Side-chain swaps in a minibinder against a DUF6922 domain-containing protein

Target, from a Patescibacteria bacterium: MNVVPSKFQPLFPSSNIQNLDIQGDKNYIIQTLLKNSTLDGWKWMLETYSNEDVSAVLKTSRLLTPKDVYFWGLFLHVPQSEILCLNKDLQKTPKTSWVY

Starting binder, 79 residues: SSEEDEKLMERILKFMAKLFGDFEAVMSSPEFIREVRRLIRELESMDISGSERARVFKQLLAFLKRLLRRVEEARRRRQ

The site was largely helical. Binder helices 1 and 4 lay across a hydrophobic patch that included target Leu39, Trp42, Leu46, Phe71, Leu74 and Phe75, with Lys43, Glu47, Asn51 and His77 offering polar partners. All structures and changes in binding were computed, and none was confirmed by measurement. Each design was made from, and compared with, the best so far, called the baseline.

Design 1. R55G replaced binder Arg55 in helix 4, which hydrogen-bonded to the backbone of target Leu46. The variant was predicted to bind far worse. Glycine made no steady contact, and binder Val56 also lost Leu46. Besides removing the bond, glycine may have loosened the helix.

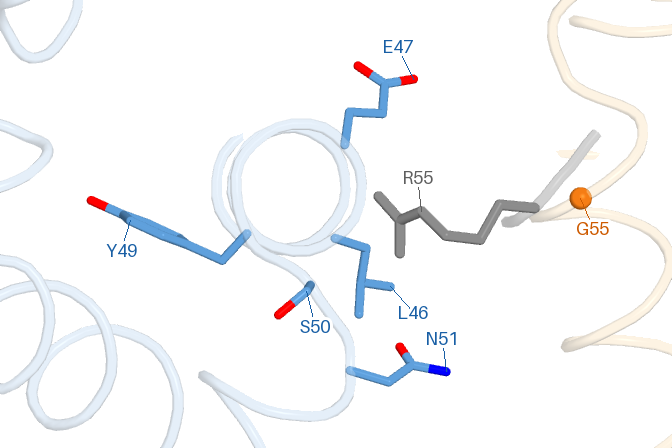
R55G near target Leu46 and Asn51, with the old side chain gray, the new one orange and target residues blue. Throughout, dashed lines are the polar contacts of just the one model drawn; only those that persist from model to model count as bonds in the text.

Design 2. M16Q changed binder Met16 in helix 1, which nestled among target Trp42, Phe71, Trp72 and Phe75. According to the prediction, the variant bound far worse than the baseline. No reliable pose emerged, probably because this aromatic pocket offered little to a polar amide.

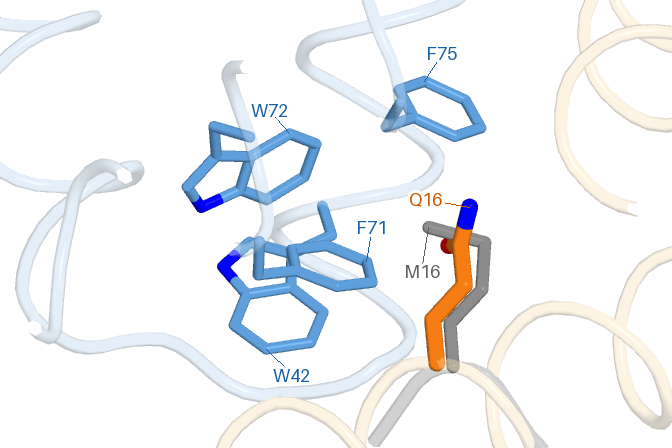
M16Q among target Trp42, Phe71, Trp72 and Phe75.

Design 3. L13V shortened binder Leu13 in helix 1, which rested on target Leu39 and Lys43. Predicted affinity was much lower. Valine touched Leu39 and Trp42 but no longer Lys43. Its shorter reach and lower helix propensity could both have mattered.

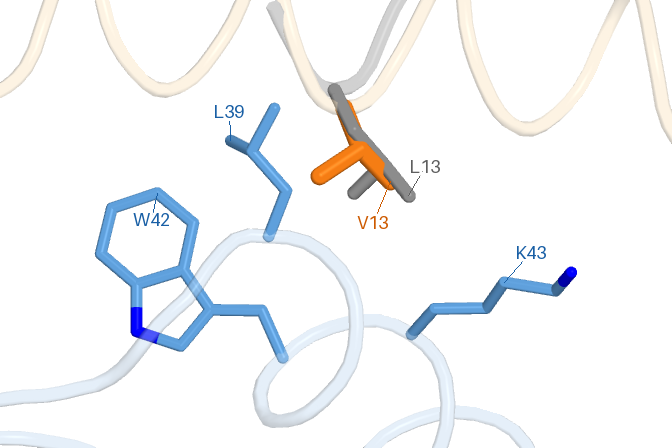
L13V beside target Leu39, Trp42 and Lys43.

Design 4. R55Y and R70Y replaced two helix 4 arginines, hydrogen-bonded to the target's Leu46 backbone and Tyr70, respectively. The pair was predicted to hinder binding. Binder Tyr55 only grazed target Leu46 and Asn51, the other tyrosine found no steady partner, and binder Gln59 lost target Phe75. The rings apparently could not compensate for the lost bonds.

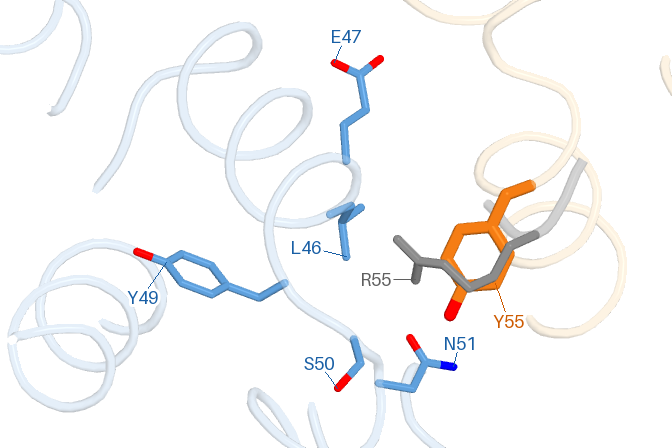
R55Y near target Leu46 and Asn51.

Design 5. E6W and Q59W replaced binder Glu6 (helix 1), salt-bridged to target Lys43, and Gln59 (helix 4), which hydrogen-bonded to target Asn51 and lay against Phe75. Relative to the baseline, the swaps seemed to strongly disfavor the modelled complex. The binder could not be placed with confidence. Lost polar bonds or added bulk, at either position, might have been responsible.

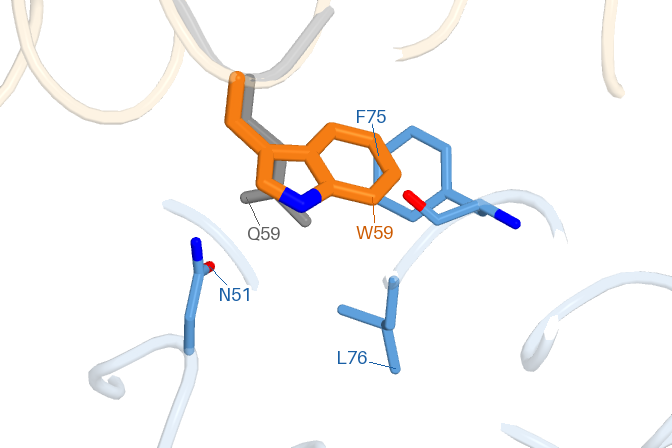
Q59W laid onto the earlier pose, near target Asn51, Phe75 and Leu76.

Design 6. Q59F changed binder Gln59 alone, again at its contact with target Asn51 and Phe75. Following this swap, predicted binding was about as strong as before. Phenylalanine leaned on target Asn51, Phe75 and Leu76, so added packing plausibly offset the missing hydrogen bond. The swap was not kept.

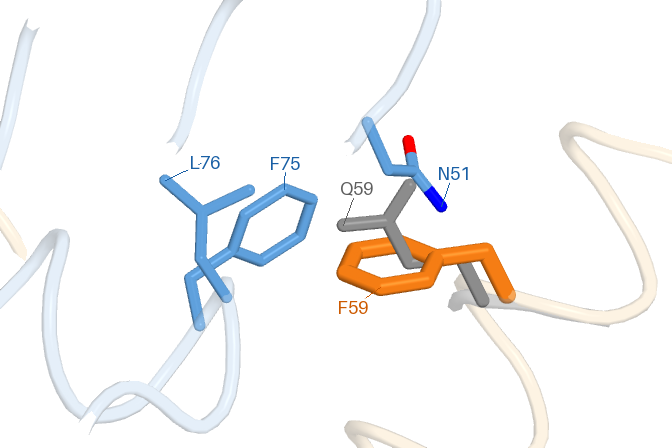
Q59F beside target Asn51, Phe75 and Leu76.

Design 7. I33E put a charge at binder Ile33 in helix 3, which had no steady target contact. The variant was predicted to bind better and became the baseline. Glutamate made no steady contact either, so the interface contacts did not explain the gain.

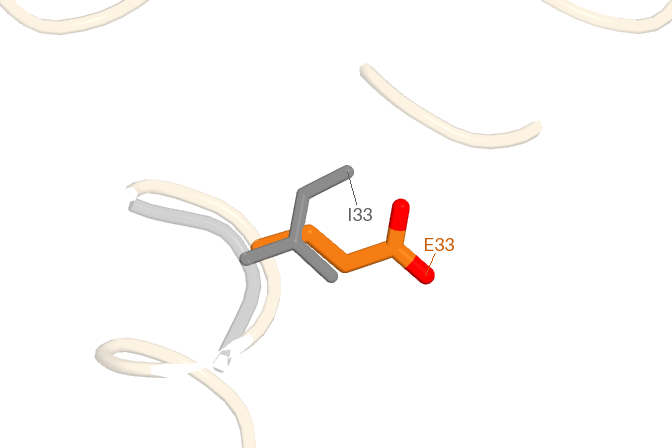
I33E, with no target residue close enough to be drawn.

Design 8. L13Q made binder Leu13 polar where it met target Leu39 and Lys43. According to the prediction, binding was far worse than for the baseline. No dependable pose was found. Taken with valine, this suggested that the position needed both leucine's length and its hydrophobicity.

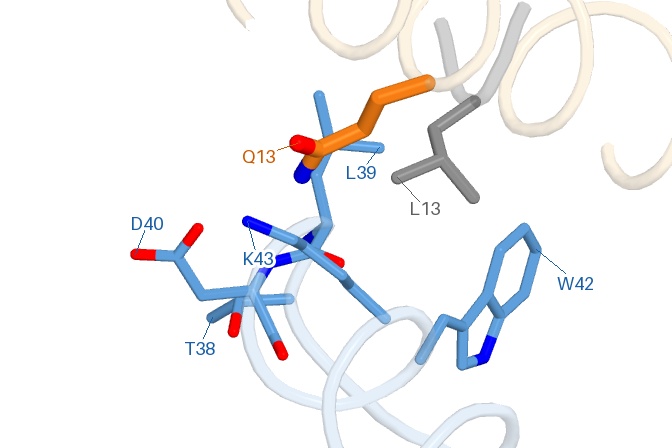
L13Q laid onto the earlier pose, near target Leu39, Trp42 and Lys43.

Design 9. E10W enlarged binder Glu10 in helix 1, which lacked a steady target partner. Predicted affinity was lower than the baseline's. Tryptophan reached target Leu39, Asp40 and Lys43, but binder Leu13 lost Leu39 and binder Ala17 lost Trp42. In this background, the ring may have gained its contacts at its neighbors' expense.

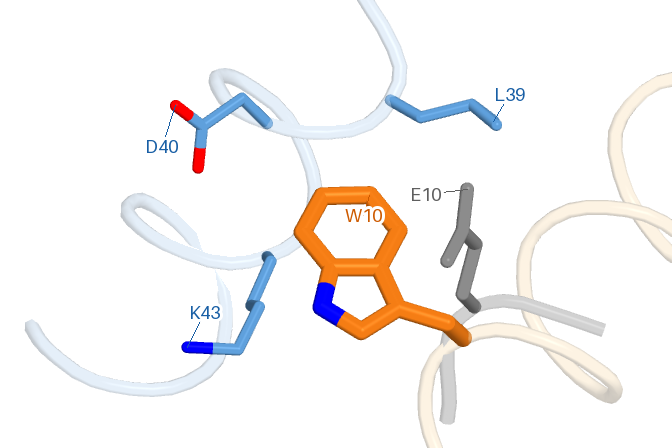
E10W beside target Leu39, Asp40 and Lys43.

Design 10. F20K replaced binder Phe20 in helix 1, which sat against target Trp42 and Phe71. The swap was predicted to be roughly neutral for binding and was not retained. Lysine kept both contacts, added target Trp72 and formed a salt bridge with Asp68, while binder Leu13 gained Trp42. Its long aliphatic stem probably stood in for the ring, with the charge satisfied at the tip.

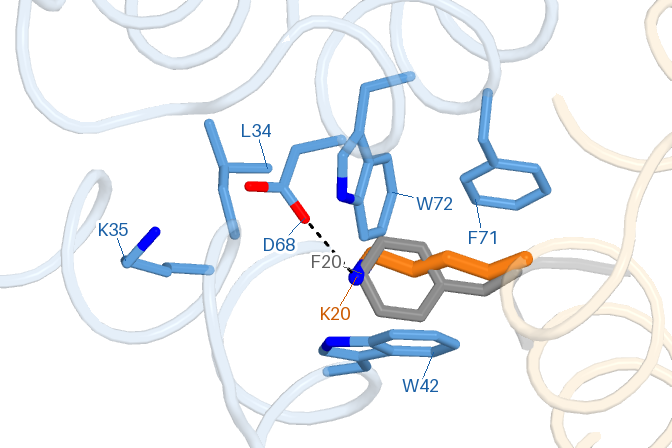
F20K among target Trp42, Asp68, Phe71 and Trp72.

Design 11. K14E and F63V altered binder Lys14 (helix 1), which touched target Leu39, and Phe63 (helix 4), which covered target Phe71, Leu74 and Phe75. Relative to the baseline, they appeared to strongly disfavor the predicted complex. No convincing pose resulted. Valine may have left a hydrophobic gap, although the charge reversal could also have contributed.

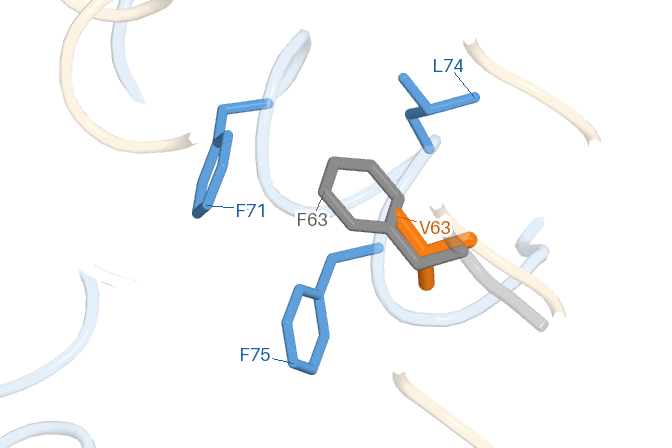
F63V near target Phe71, Leu74 and Phe75.

Design 12. L19F and R70I changed binder Leu19 (helix 1), in contact with target Phe71, and Arg70, which in this baseline rested on target Leu74. Following these swaps, the binder was expected to bind much more weakly. Ile70 kept Leu74, but Phe19 made no steady contact and binder Met16 lost target Trp42. The losses pointed toward helix 1, though neither swap was isolated.

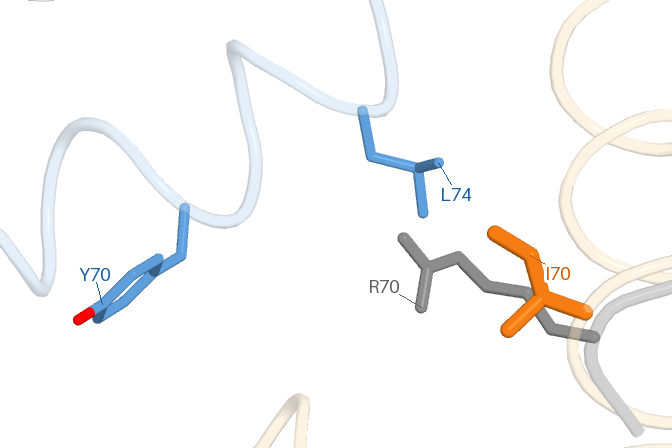
R70I near target Tyr70 and Leu74.

Design 13. Q59E and R66L replaced binder Gln59, at target Asn51 and Phe75, and Arg66 (helix 4), which hydrogen-bonded to the backbone of target Leu74 and Phe75 and touched His77. The variant was predicted to bind far worse. Its placement was uncertain. Leucine could not supply arginine's hydrogen bonds, and a charge beside Phe75 may also have been costly.

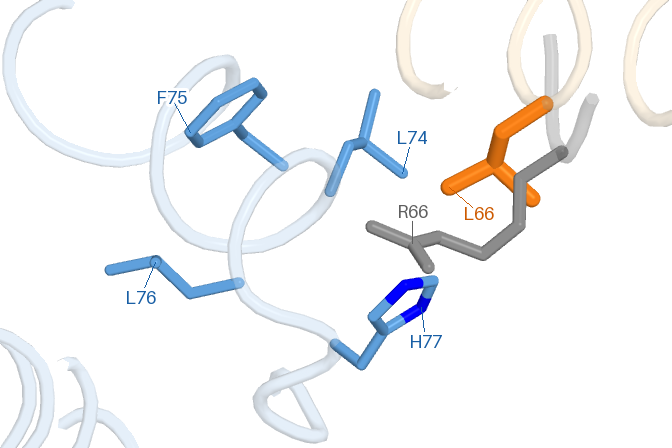
R66L near target Leu74, Phe75 and His77.

Design 14. F63W enlarged binder Phe63, which lay on target Phe71, Leu74 and Phe75. According to the prediction, the variant bound worse than the baseline. Tryptophan kept the same partners, but binder Ala17 lost target Trp42, suggesting that the extra bulk nudged helix 1.

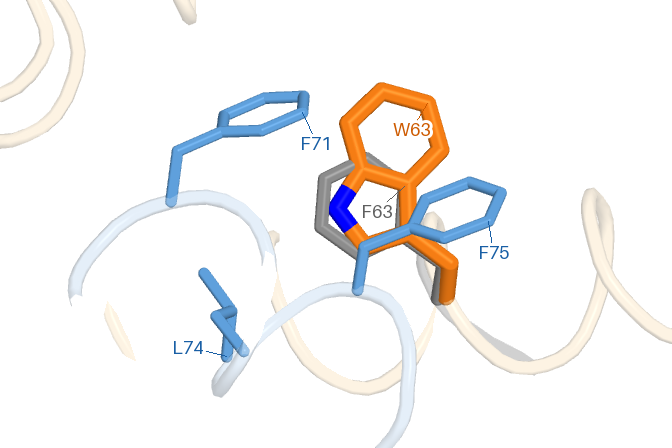
F63W against target Phe71, Leu74 and Phe75.

Design 15. F20V shrank binder Phe20 at target Trp42 and Phe71. Predicted affinity was far lower. Valine still touched both, and binder Glu6 gained packing against target Lys43, but binder Leu13 lost Leu39 and Met16 lost Trp42. Since lysine had been tolerated, length seemed to matter more here than aromaticity.

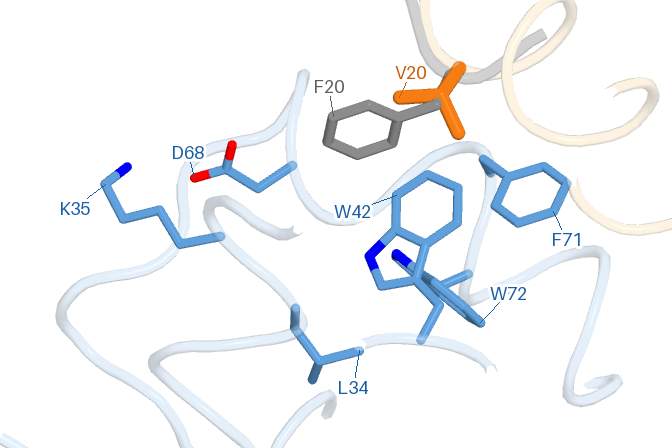
F20V near target Trp42 and Phe71.

Design 16. E6M and F63H replaced binder Glu6, paired with target Lys43, and Phe63, set against target Phe71, Leu74 and Phe75. Together they were predicted to hinder binding severely. No trustworthy pose was obtained. The lost salt bridge, a more polar ring on the hydrophobic patch, or both could have been the cause.

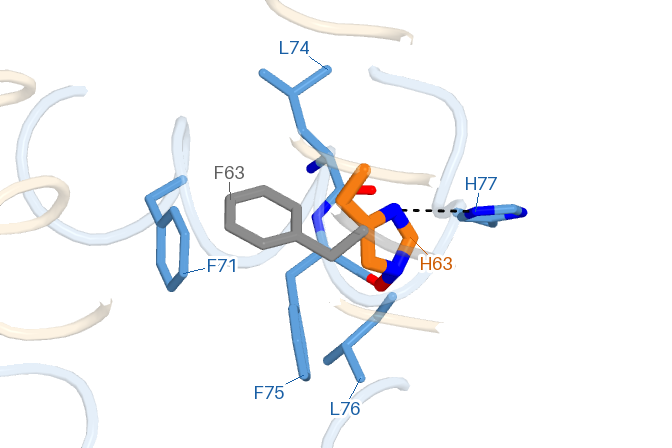
F63H near target Phe71, Leu74 and Phe75.

Design 17. Q59L and R70I made two binder positions aliphatic: Gln59, at target Asn51 and Phe75, and Arg70, on target Leu74. Relative to the baseline, the pair seemed to favor the modelled complex, and both were carried forward. Leu59 lay against target Phe75 and Leu76, Ile70 kept Leu74, and binder Phe20 gained a backbone hydrogen bond with target Lys67. Nonpolar side chains probably suited this surface, though the credit could not be divided.

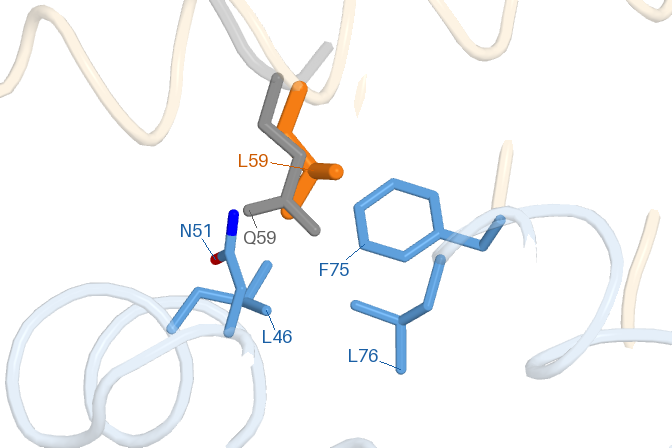
Q59L beside target Phe75 and Leu76.

Design 18. E10W and L60M changed binder Glu10, still without a steady partner, and Leu60 (helix 4), which touched target Phe75. Following these swaps, the binder was predicted to bind more strongly, and this became the baseline. Trp10 covered target Leu39, Asp40 and Lys43, and Met60 kept Phe75. Binder Leu13, Gly21 and Phe23 gained target Trp42, Lys67 (a backbone hydrogen bond) and Trp98, respectively. Flexible methionine, or the swaps from design 17, may have let the tryptophan fit this time.

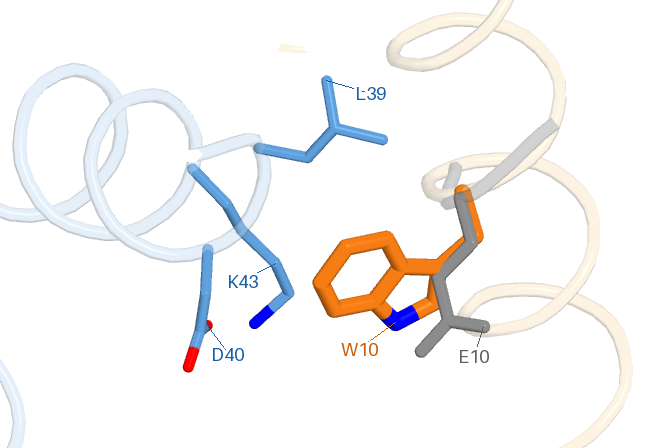
E10W against target Leu39, Asp40 and Lys43.

Design 19. E6Q and R66L removed the charges of binder Glu6, salt-bridged to target Lys43, and Arg66, which now touched target Leu74 and His77 and hydrogen-bonded to the latter. The variant was predicted to bind far worse. No reliable pose remained, perhaps because polar anchors on both helices were disturbed at once.

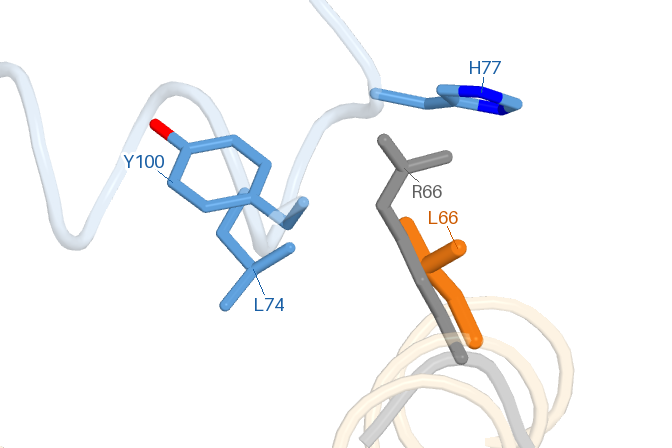
R66L laid onto the earlier pose, near target Leu74, His77 and Tyr100.

Design 18 was the best overall, carrying E10W, I33E, Q59L, L60M and R70I. It was predicted to bind far better than the start, with a confidently modelled interface.

Final binder: SSEEDEKLMWRILKFMAKLFGDFEAVMSSPEFEREVRRLIRELESMDISGSERARVFKLMLAFLKRLLRIVEEARRRRQ

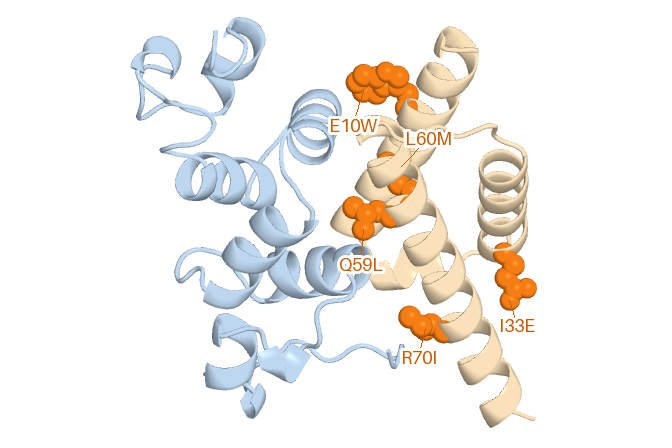
The final complex, with the target pale blue, the binder pale orange and side chains that differ from the start as orange spheres.

The predictions favored a closely fitted hydrophobic core: binder Leu13 on target Leu39, Trp42 and Lys43, Met16 in the aromatic pocket, a long side chain at position 20, and Phe63 over target Leu74 and Phe75. Leu59 with Ile70, and then Trp10 with Met60, were favored as pairs. In the final model, binder Phe23, Glu24, Met27 and the end of helix 4 also engaged the target loop around Trp98.

Around that core, the predictions favored keeping binder Arg55 for hydrogen bonds to the target backbone. They also supported keeping Glu6 opposite target Lys43 and Arg66 beside target His77, although these were changed only in double swaps. Glu33 was favored for reasons the contacts left unexplained. Disfavored choices were glutamine at binder positions 13 or 16, valine at 13 or 20, glycine at 55 and tryptophan at 63. Added bulk was best judged by whether neighboring contacts survived it.